# A nanobody against a Sulfurimonas YopX domain protein

The surface covered by this nanobody, on a YopX protein domain-containing protein from Sulfurimonas sp., comprised a short strand, the loop after it, nearby helical residues and a second loop bearing a proline and a phenylalanine. All structures and outcomes here came from prediction, and none from a bench measurement.

Target sequence: MNKELLLNRIQTPDGTFICSRSINDLEEYTDKNGQHYGVEGGLAYQKVLYDKNDYVDASIYTTDDFNTIRENIVWETYGIDGDDELKYVKIKDLELDHIENILILPFLSKTIEEILLSEIKFRK

Starting nanobody: DVQLVESGGGSVQAGGSLRLSCAASGRTLSSLIVAWFRQAPGKEREFVVAIDGGEGETSYADSVKGRFTISVDNAKDTVYLQMNSLKPEDTAVYYCAAALRSNAWSREFRYWGLGTQVTVSS

Backbone model:
């Protein structure tokens, strides 16, 4: 699998994670010492605001260990019938029948398909 | 905030044709993925065909490939399903459904029409 960004995320010195989930999503954080942090771009680009402050790139890619992927990458859902409020469900926490329903969606990206098939295999 | 209304269902003899329409409102078709699903009595709902309203790509279930054609009229915000060479096993309620074209990790169908009955007699 080619290396692709799955989660645009940084970790601040106090251990706080902040991430950007869409191109227009800017997440900011100010720690107890008044230091500012920000991340934006979703999966389209990676921009760190206030980049002179200490931070660690905590982004997740398709080439990362699968335990990391399944623990941190989420499917965004309004429920299987589309009638629930928006939820973020970790790959490891998706019910098998929900995974099967995602896998039959039209235009599903190869990257998403491969991750979901890997989860099924991981569960044995 | 997306409403879908199907029309064009009815009864035909095997080998016949029907054209289903799905009128969309609330959002432009270019922001949607639109699909037809069908459900026969006693069976689970199954995918029939989809079109990506932004890029125009289509995807057909193997069972209808070559017989059904999906198309759009962006001026009328309407999706059509031309169904040719109909078989008794095509008998079902046909549902129009839409998903937002937002990020790829959220493209589940959340908007559904009430369905239109198609009956194919032998």
């Amino acid at each position: 699998m080619n290396k692709e960004l799955l989660l645009n995320r940084i970790q601040t010195p106090d251990g706080t994670f902040i991430c950007s989930r869409s191109i227009n999503d800017l997440e900011e954080y100010t720690d107890k010492n008044g230091q500012h942090y920000g991340v934006e771009g979703g999966l389209a680009y990676q921009k760190v605001l206030y980049d002179k402050n200490d931070y660690v790139d905590a982004s997740i890619y398709t080439t990362d260990d699968f335990n990391t992927i399944r623990e941190n990458i989420v499917w965004e859902t309004y429920g299987i019938d589309g009638d629930d409020e928006l939820k973020y469900v970790k790959i490891k926490d998706l019910e098998l029948d929900h995974i099967e329903n995602i896998l039959i969606l039209p235009f599903l990206s190869k990257t998403i398909e491969e991750i979901l098939l890997s989860e099924i295999k991981f569960r044995k | 905030d997306v409403q879908l209304v199907e029309s064009g269902g009815g009864s035909v003899q095997a080998g016949g044709s029907l054209r289903l329409s799905c009128a969309a409102s609330g959002r432009t078709l270019s922001s949607l993925i639109v699909a037809w699903f069908r459900q026969a009595p006693g069976k689970e709902r199954e995918f029939v065909v989809a079109i990506d309203g932004g890029e125009g790509e289509t995807s057909y279930a193997d069972s209808v490939k070559g017989r059904f054609t999906i198309s759009v009229d962006n001026a009328k915000d309407t999706v059509y399903l031309q169904m040719n060479s109909l078989k008794p096993e095509d008998t079902a309620v046909y549902y129009c459904a839409a998903a937002l074209r937002s990020n790829a990790w959220s493209r589940e169908f959340r908007y559904w029409g009430l369905g239109t009955q198609v009956t194919v007699s032998s």

Numbering runs sequentially along each chain, without an antibody scheme. Each mutant was compared with the template, the best design up to that point.

## The strand and the phenylalanine loop

The first mutant combined E55D, at a CDR2 position without steady contacts, with W105F in CDR3. The tryptophan had packed against the target's I73, W75, I112 and I115, and its backbone hydrogen-bonded to that of target E76. Predicted affinity fell. The model could not place the mutant confidently, leaving it unclear whether the smaller ring or the shorter acid was responsible.

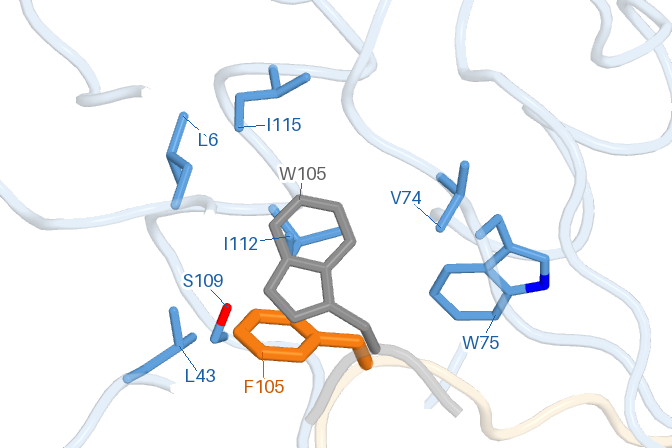
W105F, with the old side chain in gray, the new in orange, and target residues including L43, W75 and I112 in blue. These views use one predicted model apiece and draw its polar contacts as dashes; the discussion ignores those that don't recur across predictions.

Next, W105Y altered the same tryptophan, while A50F replaced a CDR2 alanine lying against target P106 and F107. The modelled interaction got far weaker, with no reliable pose. A phenyl ring may have crowded the alanine's space, or the tyrosine hydroxyl may have suited its greasy surroundings poorly.

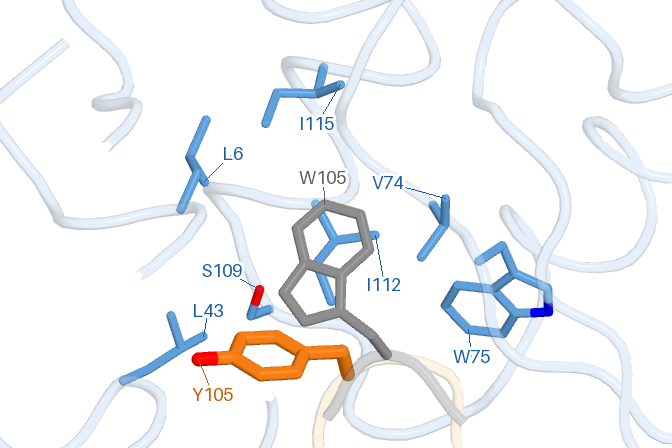
W105Y laid onto the earlier design's pose, with target L43, W75 and I112.

I33L in CDR1 and D52W in CDR2 changed two residues that both rested on target F107. This mutant was predicted to bind much worse and had no convincing placement. Different branching and a bulky indole could each have spoiled the fit around that ring.

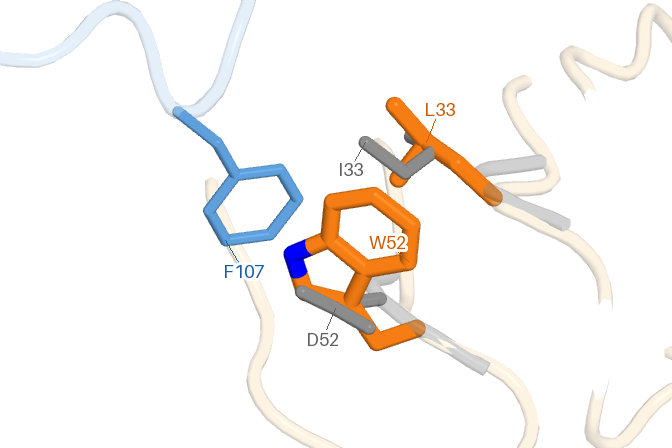
I33L and D52W beside target F107.

A104I was then paired with W105F. The alanine had only grazed target W75 and I112, next to the tryptophan's hydrophobic patch. Predicted affinity increased, and this became the template. I104 packed on target L43, S109 and I112, while F105 met L6, L43, I73 and I112 and kept the backbone bond to E76. Binder S106 and R107 gained hydrogen bonds to the backbones of target E76 and F107, respectively. Since W105F had also appeared in a losing pair, its effect probably depended on its partner mutation.

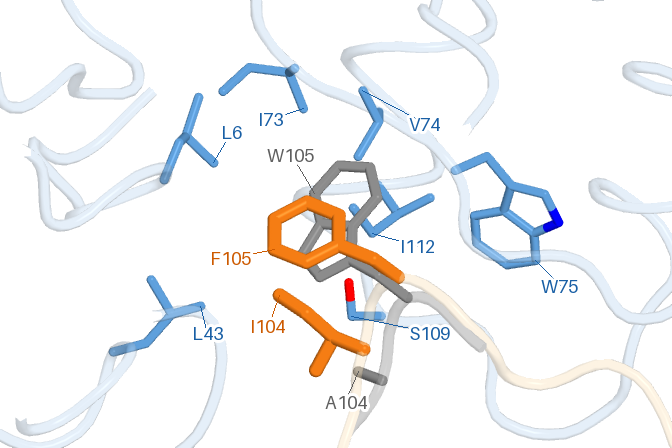
W105F and A104I among target L6, L43, I73, W75 and I112.

## CDR3 along the strand

D52V changed the aspartate on target F107, and S106D changed the serine that lay against target E76 and bonded to its backbone. The predicted effect was strongly negative. No dependable pose emerged, though a carboxylate beside E76 could plausibly have been repelled; the valine may also have contributed.

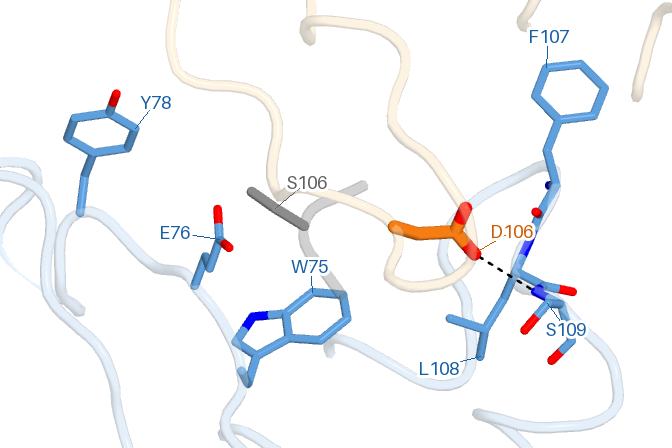
S106D with target W75, E76 and Y78.

I33V shortened another contact with target F107, while F105T replaced the ring sitting among target L6, L43, I73 and I112. Predicted affinity dropped sharply, and the binder's position became uncertain. Both mutations removed hydrophobic surface, a likely cost at these sites.

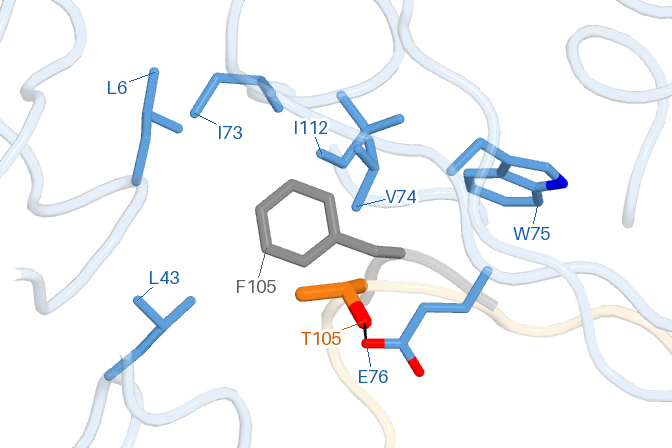
F105T with target L6, L43, I73 and I112.

I104W enlarged the residue touching target L43, S109 and I112. With it came E108V, at a glutamate that packed on target W75 and hydrogen-bonded to W75, T77 and H98. The modelled interaction became much weaker, without a trustworthy pose. Valine cannot make those side-chain bonds, and the tryptophan may have been too large.

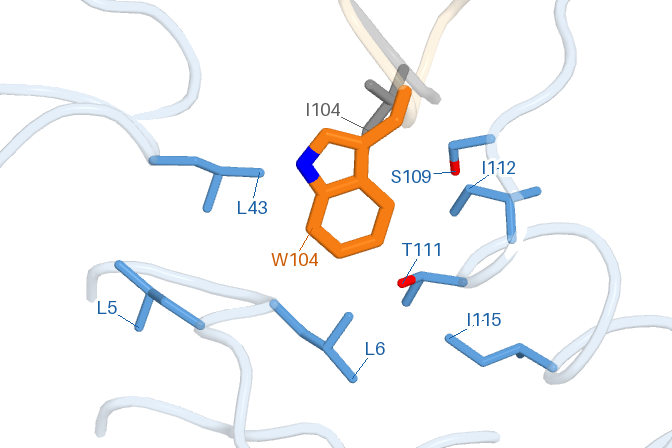
I104W near target L43, S109 and I112.

I104P exchanged that same isoleucine, alongside L100E at a CDR3 position with no lasting target contact. Predicted affinity rose, and both mutations were carried forward. E100 still made no steady contact, and P104 merely brushed target W75 and I112, so the contacts did not explain the gain. Proline may have favored a useful loop shape, or glutamate may have suited solvent better than leucine.

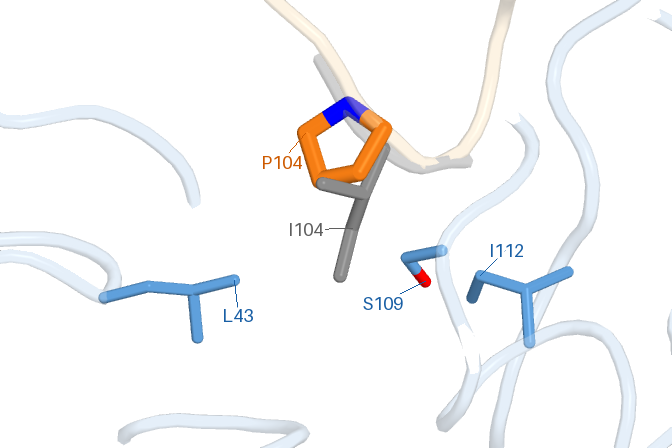
I104P near target L43, S109 and I112.

F105I and F109L swapped two aromatic rings for aliphatic side chains. Binder F105 now packed on target L43, I73 and I112, and binder F109 on target L105 and P106. The mutant was predicted to bind far worse and could not be docked with confidence. Hydrophobicity alone was apparently insufficient at one or both positions.

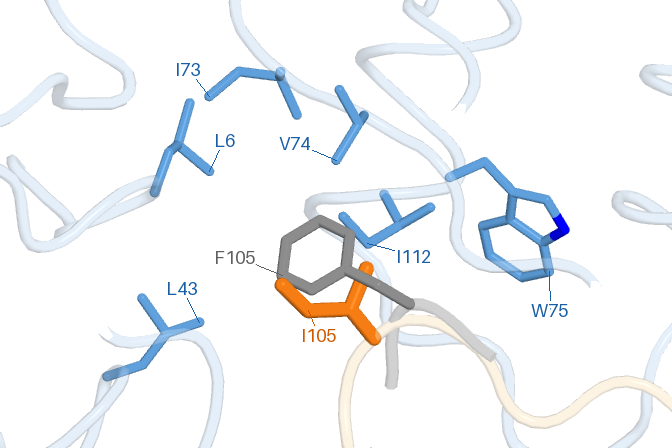
F105I with target L43, I73 and I112.

## The CDR3 flank and the hydrophobic patch

A99V and S102D altered two CDR3 residues that had no steady contact with the target. The modelled interaction got stronger, making this the new template. V99 remained out of steady contact and D102 only skimmed target S22, but framework R45 regained the salt bridge to target D81 seen in the starting design. An indirect effect on loop shape or binder orientation seemed likely, though neither mutation was tested alone.

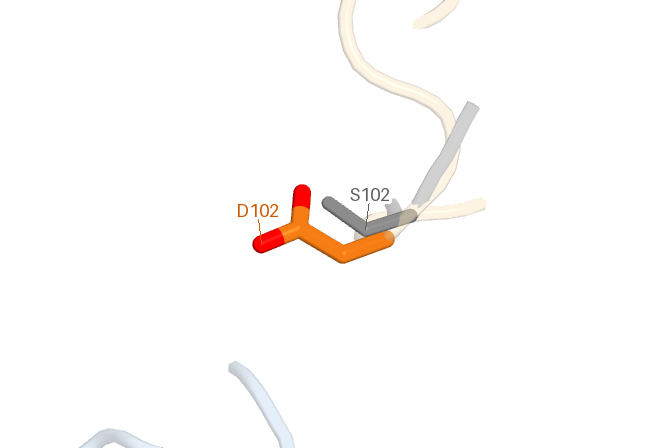
S102D, with no target residue close enough to be drawn.

D52G removed a side chain from against target F107, and S106W replaced the serine bonded to the backbone of target E76. Predicted affinity decreased greatly. G52 hardly reached F107, while W106 packed on target I73, W75 and I112 and paired its backbone with E76. Binder F105 lost that pairing and its I73 contact, and binder N103 lost its hydrogen bond to E76. The tryptophan seemed to have usurped the phenylalanine's place, shifting the loop along the strand.

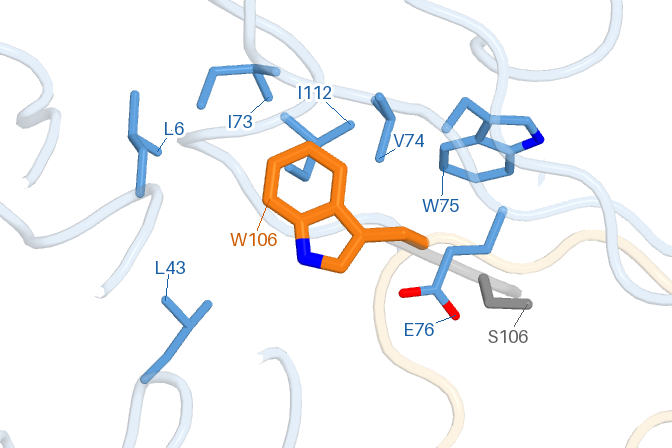
S106W with target I73, W75, E76 and I112.

P104Y replaced a proline in light contact with target L43, W75 and I112. Its partner, R107L, replaced an arginine that lay on target W75 and hydrogen-bonded to the backbone of target F107. The predicted effect was large and negative. Y104 packed on target L43 and the new leucine on target L108, apparently poor compensation for the arginine's contacts or the proline's rigidity.

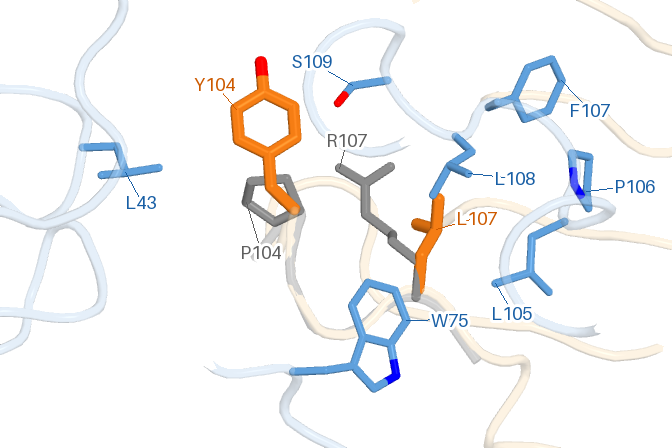
R107L and P104Y with target L43, W75, F107 and L108.

I51W changed a CDR2 residue barely in reach of target F107, and F105A removed the ring from target L43, I73 and I112. Predicted affinity fell steeply. W51 remained marginal, while A105 moved over to target E76, T77 and Y78. Binder S106 took up the backbone pairing with E76 and packed on W75, and the hydrogen bonds from binder N103 and R107 were lost. This suggested that the ring had helped hold CDR3 in register.

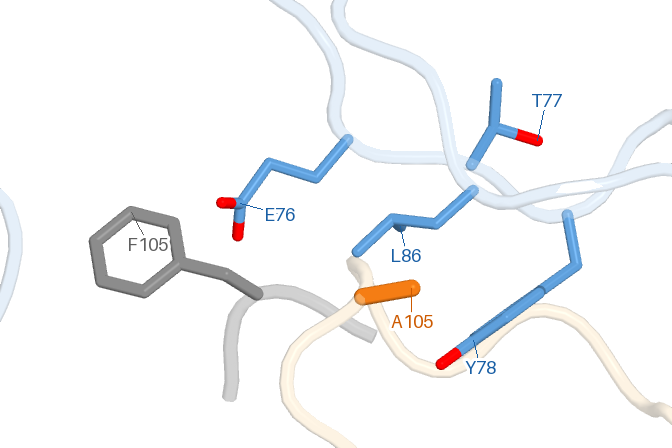
F105A with target E76, T77 and Y78, the old binder laid onto the new pose.

## Binder arginines between the two target loops

F105L changed that ring again, together with R107W at the arginine bridging target W75 and the F107 backbone. This pair was predicted to bind much worse. The leucine retained only target L43, without the backbone bond to E76. The tryptophan lay on target L105, P106 and F107, and binder S106 picked up W75. The added packing probably could not make up for weaker anchoring at the strand.

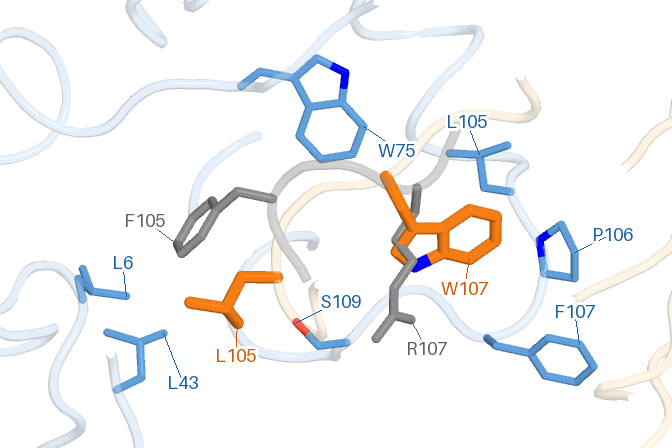
F105L and R107W with target L43, W75, L105, P106 and F107.

F105P replaced the residue that both filled the hydrophobic patch and paired with target E76, while R110G removed an arginine that packed against and hydrogen-bonded to target Y78. Predicted affinity decreased sharply, and no pose was credible. Proline lacks a backbone NH and glycine a side chain, so both attachments may have suffered.

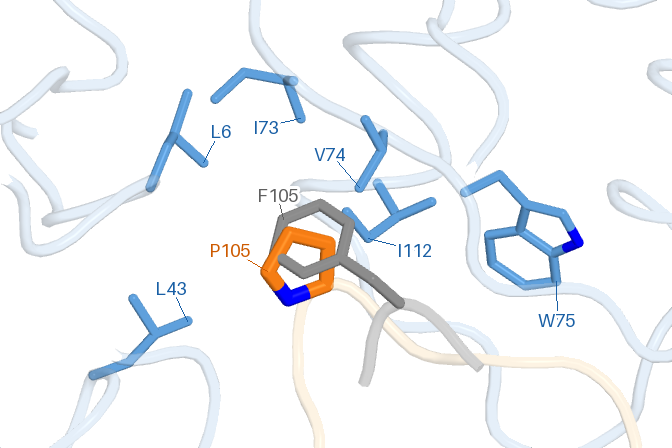
F105P with target L43, I73, W75 and I112.

R107I and R110M replaced the arginine on target W75 and the F107 backbone, and the one on target Y78. The modelled interaction was far weaker, again with no confident placement. Neither replacement offers a guanidinium group, so lost hydrogen bonds or lost positive charge may have been the cause.

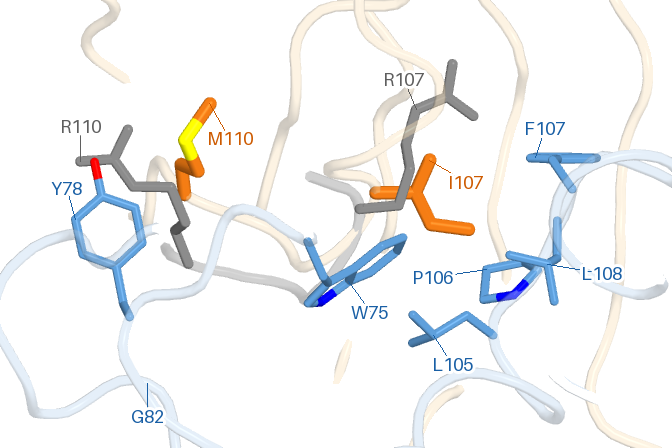
R107I and R110M with target W75, Y78 and F107.

## What the target asks of a binder

The best design carried A99V, L100E, S102D, A104P and W105F, all in CDR3. It was predicted to bind far better than the start, with moderate confidence in its interface.

Final nanobody: DVQLVESGGGSVQAGGSLRLSCAASGRTLSSLIVAWFRQAPGKEREFVVAIDGGEGETSYADSVKGRFTISVDNAKDTVYLQMNSLKPEDTAVYYCAAVERDNPFSREFRYWGLGTQVTVSS

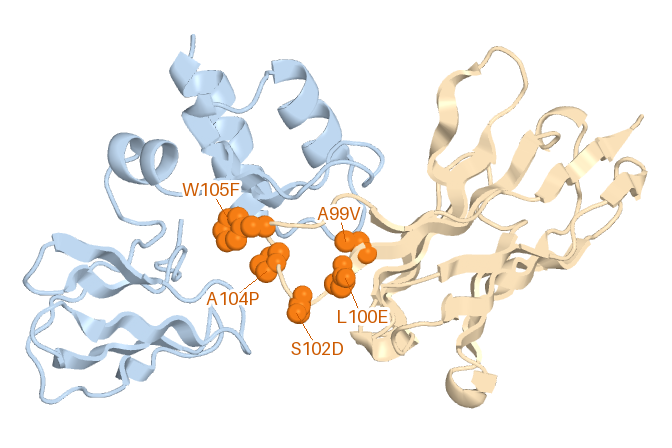
The final complex, with the target pale blue, the binder pale orange and side chains that differ from the start as orange spheres.

The predictions favored a CDR3 held in register along the target's strand. That meant phenylalanine at binder position 105, filling the patch of target L43, I73 and I112 and pairing its backbone with E76, flanked by a compact residue at 104 and serine at 106. Polar attachments came from binder N103 to target E76, E108 to W75, T77 and H98, R107 to the F107 backbone, R110 to Y78, and R45 to D81. Binder I33, A50, D52, E57 and S59 cradled target F107, while binder F47 and F109 covered target P106.

Predicted affinity fell in every mutant with a non-aromatic residue at binder position 105, a large ring at 104 or 106, a replacement for R107, E108, F109 or R110, or an altered cradle around target F107. Because mutations came in pairs, these are cautions rather than individual verdicts. The models favored preserving those contacts and tuning the less engaged CDR3 positions 99, 100, 102 and 104.